# Designing a nanobody against a PqqD family chaperone

The target is a lasso peptide biosynthesis PqqD family chaperone from Streptomyces.

Target sequence: MKLSLARDVTLTPVDSGAVLLDGRRGRYYQLNASGSAILHKLLDGDTPAAAAASLSESAPVSEERVHQDVLALVRSLSEADLVEVTQ

Starting nanobody: QVQLVETGGGLVQPGGSLRLSCTASGFTFSNYAMNWVRQAPGKGLEWLSRISWSGGDTKYADSVKGRFTISRDNAKNTLYLQMNSLQPDDTAVYFCARDRDSKRPLGVELDSWGQGTQVTVSS

Folding the sequences together gives this model.
């Protein structure tokens, strides 16, 4: 699985989080620190499982819970047309 | 007729400063949060900064934090962007944009945009 930003979507770091701007629709979306961290791992090419393993090493949450959060984020961003997923 | 008109762009040397203005008409300016967005040559739109309707809350992209200051004068229906320590990477068309909804749900829409003003940073 390979995840990339959709066409005309840009990501702007803001403190520990990020803003995604959808230039086609003129909408922006805010990510908190955990959402931004997840998205960066996936944009760097990590699978959801690898991202979850990496992020759970320094957090007081289980790898299983982090994996669920990763999958939920991918679903939300895909449903909003903010990312593209390829195999 | 909602209108937003940006002015104050121009050519500036690296390290220089510019102040952009955005004059609003056709709506009650003091009821809306406002944003600055830029587009560098060959790149997508980059969100830069937001200011609340009252001016009490501001937010900045990390790339401009500490160098740029967003402000507003509701009596003059004008939004400002003070840009200091400008570098060639700041070369872009700069747009002001109005939030459709001042609440903070996911997916807030920028529903009105100006035509933009060119800023060029070159030695």
């Amino acid at each position: 699985m390979k995840l990339s930003l959709a066409r005309d979507v840009t990501l702007t770091p803001v403190d520990s989080g990020a803003v995604l701007l959808d230039g086609r629709r003129g909408r922006y979306y805010q990510l908190n620190a955990s959402g931004s961290a997840i998205l960066h791992k996936l944009l760097d090419g990590d699978t959801p499982a690898a991202a979850a393993a990496s992020l759970s090493e320094s957090a007081p949450v289980s790898e299983e819970r982090v994996h669920q959060d990763v999958l939920a984020l991918v679903r939300s961003l895909s449903e909003a047309d903010l990312v593209e997923v390829t195999q | 007729q909602v209108q937003l008109v940006e002015t104050g762009g121009g050519l500036v040397q690296p390290g220089g400063s510019l102040r952009l203005s955005c004059t609003a008409s056709g709506f009650t300016f003091s009821n809306y949060a406002m944003n600055w967005v830029r587009q560098a040559p060959g790149k997508g739109l980059e969100w830069l900064s937001r200011i609340s309707w009252s001016g009490g809350d501001t937010k900045y992209a990390d790339s401009v934090k500490g160098r740029f200051t967003i402000s507003r004068d509701n009596a003059k229906n004008t939004l400002y962007l003070q840009m200091n320590s400008l570098q060639p990477d700041d070369t872009a068309v700069y747009f002001c944009a109005r939030d459709r909804d001042s609440k903070r749900p996911l997916g807030v829409e920028l529903d009105s945009w100006g035509q933009g003003t060119q800023v060029t940073v070159s030695s």

Every structure here is predicted, and every verdict on binding comes from scoring a modelled interface rather than from measurement.

## 1. Gly107Met + Leu110Tyr

What does Gly107Met + Leu110Tyr do in the nanobody's CDR3, numbering sequentially along the chain? The mutant is predicted to bind worse than the starting design, which remains the incumbent. Neither can be placed reliably on the target, so contacts offer no explanation.

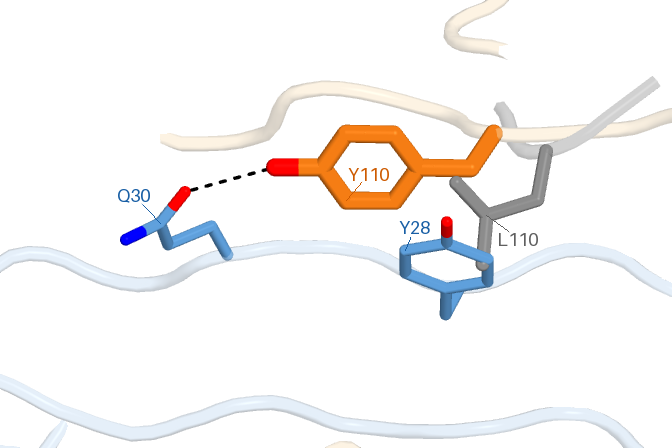
Leu110Tyr near target Tyr28 and Gln30, with the old binder laid onto the new pose, the old side chain gray, the new one orange and target residues blue. These views use one predicted model apiece and draw its polar contacts as dashes; the text goes by what most predictions agree on, which may be fewer bonds.

## 2. Asp99Leu + Leu110Thr

How does Asp99Leu + Leu110Thr, also in CDR3, compare? Predicted affinity falls. The loop loses a charge at one site and gains a hydroxyl at the other, but the docking is still too uncertain to interpret.

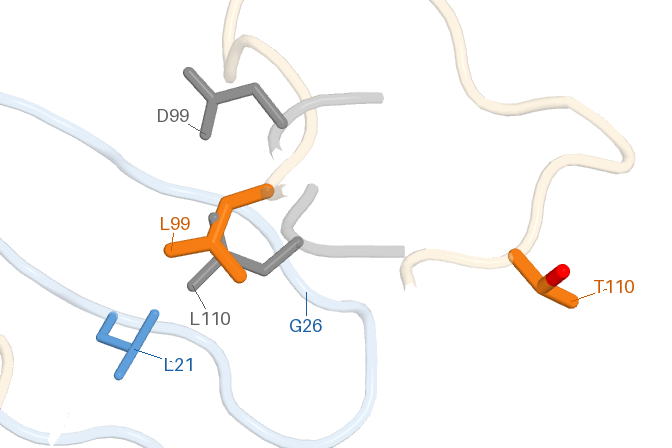
Asp99Leu + Leu110Thr with target Leu21 and Gly26, the old binder overlaid on the new pose.

## 3. Ser102Gly + Pro105Glu

What follows from Ser102Gly + Pro105Glu in the middle of CDR3? This mutant is predicted to bind better and becomes the incumbent. A credible pose now emerges, although neither new residue keeps steady contact with the target. Adding glycine and removing proline both free the backbone, which may let the loop adopt a more suitable shape.

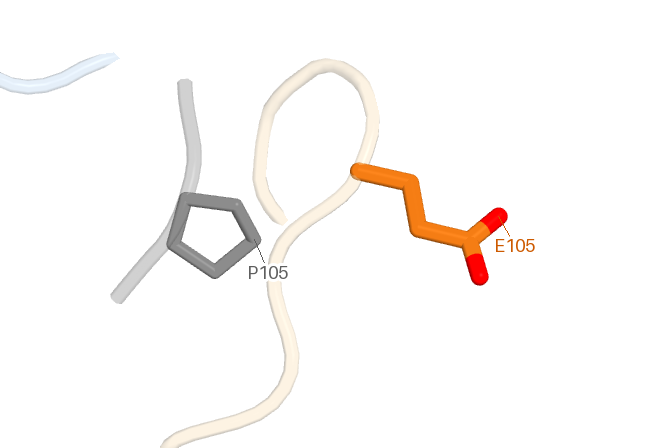
Pro105Glu, with the old binder overlaid on the new pose and no target residue near enough to draw.

## 4. Leu106Phe + Leu110Thr

Where does Leu106Phe + Leu110Thr, replacing both CDR3 leucines, take the design? Predicted affinity falls sharply. In the incumbent, Leu106 only grazes target Arg27, Tyr29 and Ala80, while Leu110 rests against target Tyr28 and forms a backbone hydrogen bond with target Gly26. The mutant has no dependable pose. The shorter, polar threonine may cover Tyr28 poorly, but the phenylalanine could also contribute.

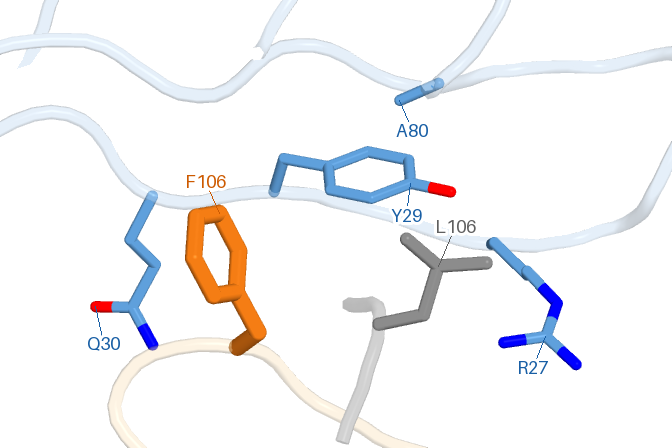
Leu106Phe near target Arg27, Tyr29, Gln30 and Ala80, the mutant overlaid on the earlier pose.

## 5. Arg104Tyr + Glu109Ser

What if Arg104Tyr + Glu109Ser removes two charges from CDR3? The pair is computed to be strongly unfavorable. Binder Arg104 has no lasting contact to lose, whereas Glu109 lies against target Arg27. The mutant no longer docks convincingly, perhaps because an acid suits that arginine or because the loop changes shape.

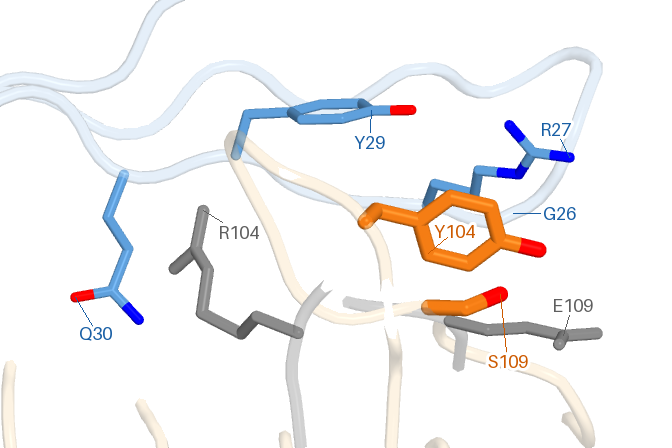
Arg104Tyr + Glu109Ser with target Gly26, Arg27, Tyr29 and Gln30.

## 6. Asp99Ser + Arg104Gly

And what if Asp99Ser + Arg104Gly removes a different pair of CDR3 charges? Predicted affinity rises, and both substitutions are carried forward. Binder Asp99 hydrogen-bonds to target Tyr28 and packs against it, and Ser99 gives up both interactions. Position 104 has no steady partner before or after. The contacts do not explain the gain, which might come from how the loop settles.

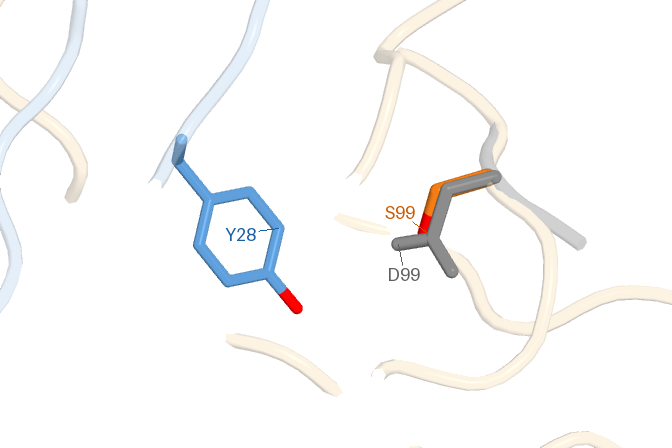
Asp99Ser beside target Tyr28.

## 7. Gly107Tyr + Glu109Arg

How does CDR3 respond to Gly107Tyr + Glu109Arg? Predicted affinity is about level, so the incumbent stays. Binder Gly107 brushes target Arg27, Tyr28 and Tyr29, and its tyrosine replacement packs against Arg27 and Tyr29. Meanwhile, binder position 109 goes from packing on Arg27 to merely skimming target Arg25, Gly26 and Arg27. The ring's added contact may be offset by placing a positive charge near those arginines.

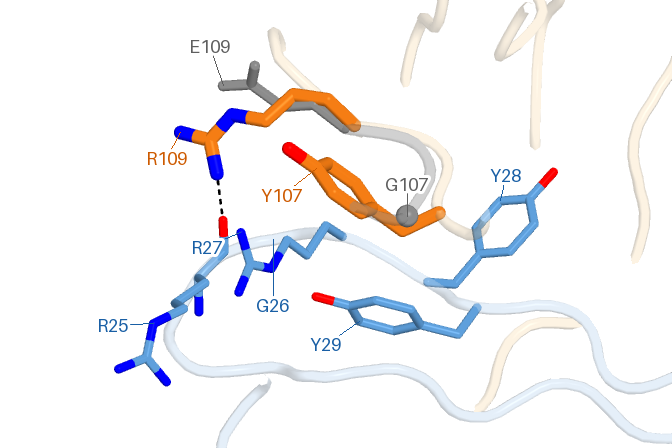
Gly107Tyr + Glu109Arg along target Arg25 through Tyr29.

## 8. Leu106Val + Leu110Tyr

What comes of Leu106Val + Leu110Tyr in CDR3? The mutant is far inferior by the score and lacks a trustworthy pose. The incumbent's Leu106 touches target Arg27 and Tyr29 only lightly, but its Leu110 packs against target Gly26 and Tyr28 and bonds to the Gly26 backbone. Tyrosine may be too bulky there, though the valine's effect cannot be separated out.

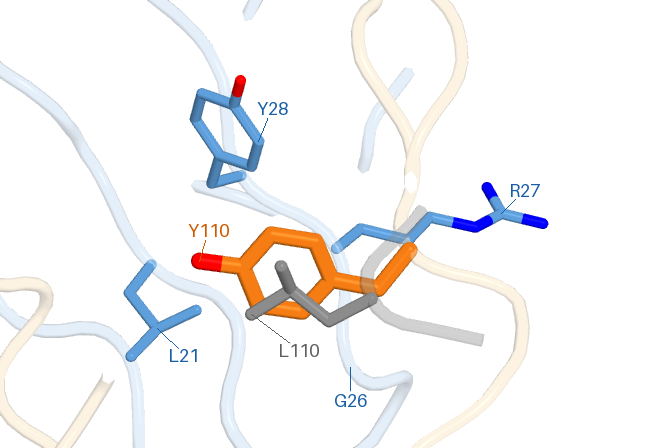
Leu110Tyr among target Leu21, Gly26, Arg27 and Tyr28.

## 9. Asn35Leu + Gly107Met

What happens when Asn35Leu + Gly107Met puts nonpolar side chains into CDR1 and CDR3? The mutant is predicted to bind much worse. Binder Asn35 makes only glancing contact with target Tyr28, as Gly107 does with target Arg27 through Tyr29, yet replacing them leaves no reliable pose. Such light contacts do not explain the drop, and size alone at 107 is a doubtful cause, since tyrosine fits in mutant 7.

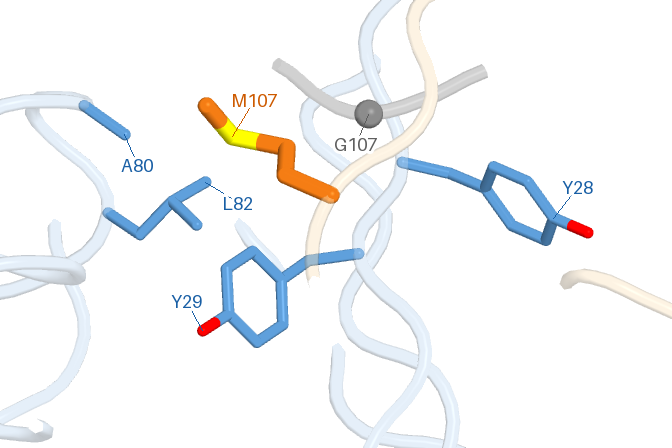
Gly107Met near target Tyr28, Tyr29, Ala80 and Leu82.

## 10. Leu106Asp

What does Leu106Asp, a single acidic substitution in CDR3, change? It is computed to be roughly neutral and is not kept. Aspartate, like leucine, just grazes target Arg27 and Tyr29. When such different side chains perform alike, probably neither is contributing much.

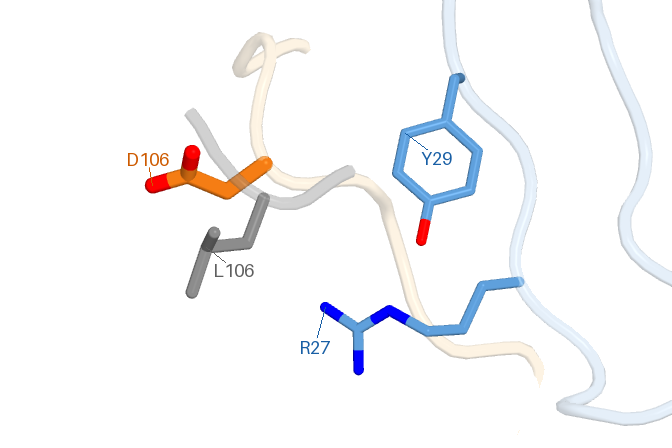
Leu106Asp beside target Arg27 and Tyr29.

## 11. Leu106Trp

What about Leu106Trp at the same site? It is computed to be favorable, and this mutant becomes the incumbent. Where leucine skims target Arg27 and Tyr29, tryptophan packs against target Tyr29 and Leu31 on a strand, Ser76 and Leu77 on a helix, and Leu82 in a loop. Its broad indole ring appears to span this largely hydrophobic patch, outweighing the loss of binder Glu109's packing on target Arg27.

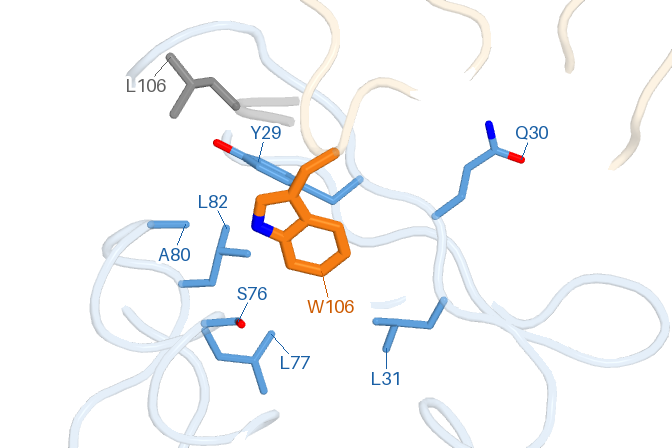
Leu106Trp with target Tyr29, Leu31, Ser76, Leu77 and Leu82, the old binder overlaid on the new pose.

## 12. Ser99Leu + Trp106Val

How does Ser99Leu + Trp106Val fare in CDR3? Predicted affinity falls steeply, and the docking becomes uncertain. Binder Ser99 has no steady contact, while Trp106 covers target Tyr29, Leu31, Ser76, Leu77 and Leu82. Valine is probably too short to do that job, although Leu99 may add its own penalty.

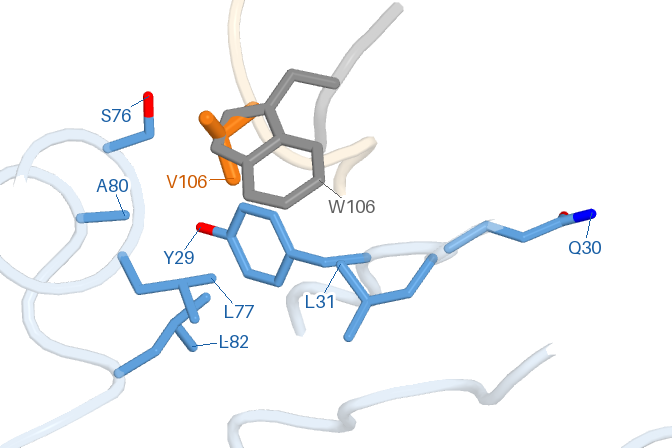
Trp106Val facing target Tyr29, Leu31, Ser76, Leu77 and Leu82.

## 13. Asn35Arg + Ser99Thr

What is the effect of Asn35Arg + Ser99Thr, in CDR1 and CDR3? The mutant is inferior by the score. Binder Asn35 has no steady partner, whereas Arg35 forms a salt bridge with target Asp15, and binder position 99 stays unengaged. The nanobody also sits differently, so the new bridge may come at the expense of the overall fit.

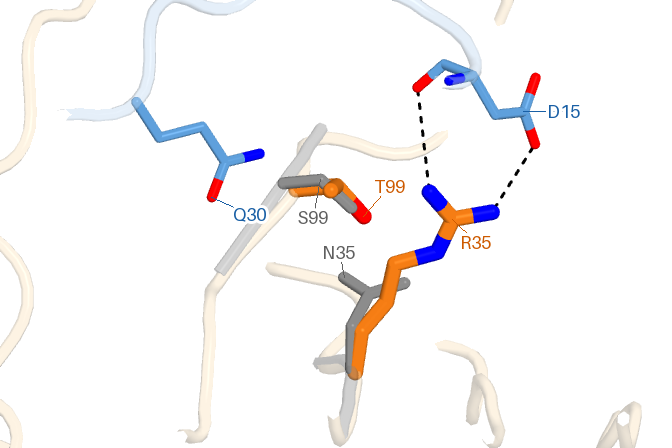
Asn35Arg + Ser99Thr with target Asp15 and Gln30, the old binder overlaid on the new pose.

## 14. Trp106Phe

What does Trp106Phe, exchanging one CDR3 aromatic for another, do? The mutant is predicted to bind worse. Phenylalanine keeps the packing on target Tyr29 but loses that on Leu31, Ser76, Leu77 and Leu82. This isolated change suggests that the patch rewards tryptophan's reach as well as its aromatic character.

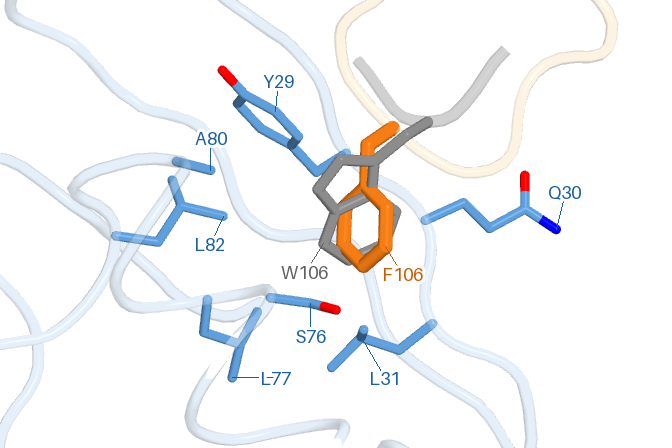
Trp106Phe facing target Tyr29, Leu31, Ser76, Leu77 and Leu82.

## 15. Glu109Trp

How does Glu109Trp, farther along CDR3, turn out? It is computed to be highly unfavorable. Glutamate lightly touches target Gly26 and Arg27, and tryptophan packs against Arg27. Elsewhere, binder Arg50 trades its packing on target Tyr28 for a hydrogen bond to target Gln30. These changes do not readily explain so large a fall, though losing a negative charge near Arg27 or crowding the loop may contribute.

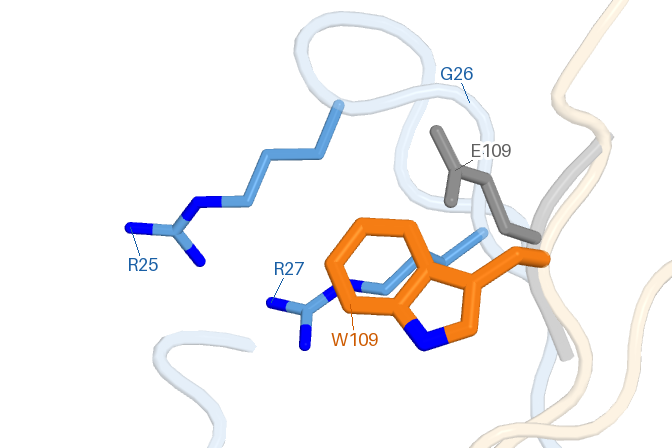
Glu109Trp beside target Arg25, Gly26 and Arg27.

## 16. Gly55Asp + Val108Ile

What results from Gly55Asp + Val108Ile, in CDR2 and CDR3? The mutant is superior by the score and becomes the incumbent. Binder position 55 has no steady contact in either form. Ile108 keeps valine's backbone hydrogen bond and packing with target Tyr28, and also reaches target Gln30. That extra coverage is a plausible cause, but neither substitution is tested alone. Binder Arg50 again loses its packing on Tyr28, so that loss alone is unlikely to explain mutant 15.

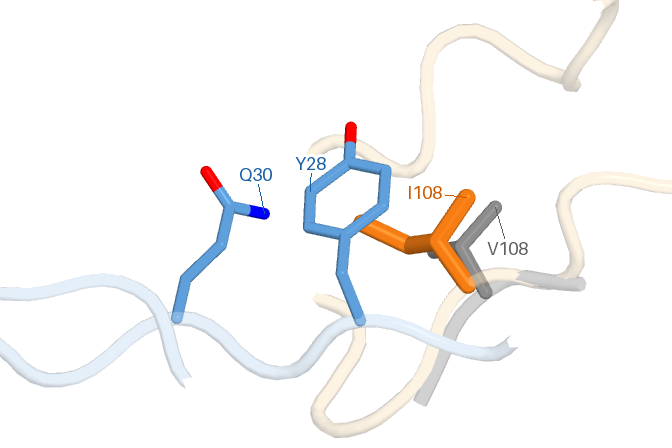
Val108Ile against target Tyr28 and Gln30.

## What this target wants from a binder

Mutant 16 is the best design overall and is predicted to bind far better than the start, with a confidently modelled interface. It carries Gly55Asp + Asp99Ser + Ser102Gly + Arg104Gly + Pro105Glu + Leu106Trp + Val108Ile.

Final nanobody: QVQLVETGGGLVQPGGSLRLSCTASGFTFSNYAMNWVRQAPGKGLEWLSRISWSDGDTKYADSVKGRFTISRDNAKNTLYLQMNSLQPDDTAVYFCARSRDGKGEWGIELDSWGQGTQVTVSS

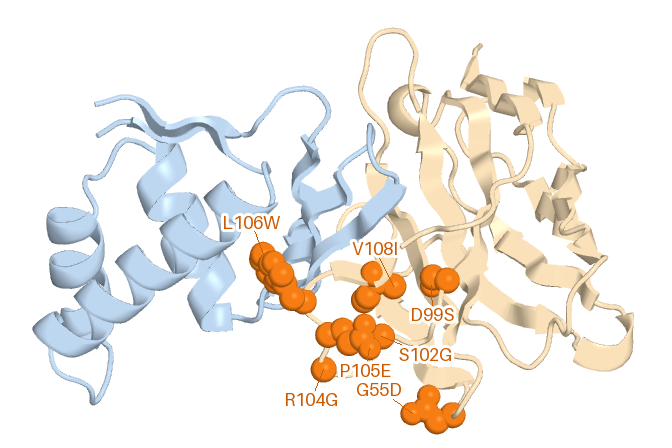
The final complex, with the target pale blue, the binder pale orange and the side chains that differ from the start as orange spheres.

The predictions favor a CDR3 that pairs with the target's strand, with backbone hydrogen bonds from binder Trp106, Ile108 and Leu110 to target Gln30, Tyr28 and Gly26, respectively. The clearest preference is for tryptophan at 106, spanning the patch between strand and helix. Branched aliphatic side chains at 108 and 110 appear to suit target Tyr28. Small residues at binder 99, 102 and 104, and glutamate at 105, are favored in the pairs tested despite making no steady contact.

The unchanged framework supplies the rest of the modelled interface. Binder Val37 packs against target Leu21, and binder Trp47 against target Val14, Val19, Leu21 and Tyr28, while binder Leu45 meets target Thr10 and Gly23. Binder Asp62 hydrogen-bonds to the backbone of target Pro13 and Asp15. It also sits near Asp15's like charge, which a salt bridge from binder Lys65 may offset.

The predictions disfavor shrinking Trp106 or putting tryptophan at 109. They also go against every mutant that replaces binder Leu110 or Asn35, although those changes always come paired with another.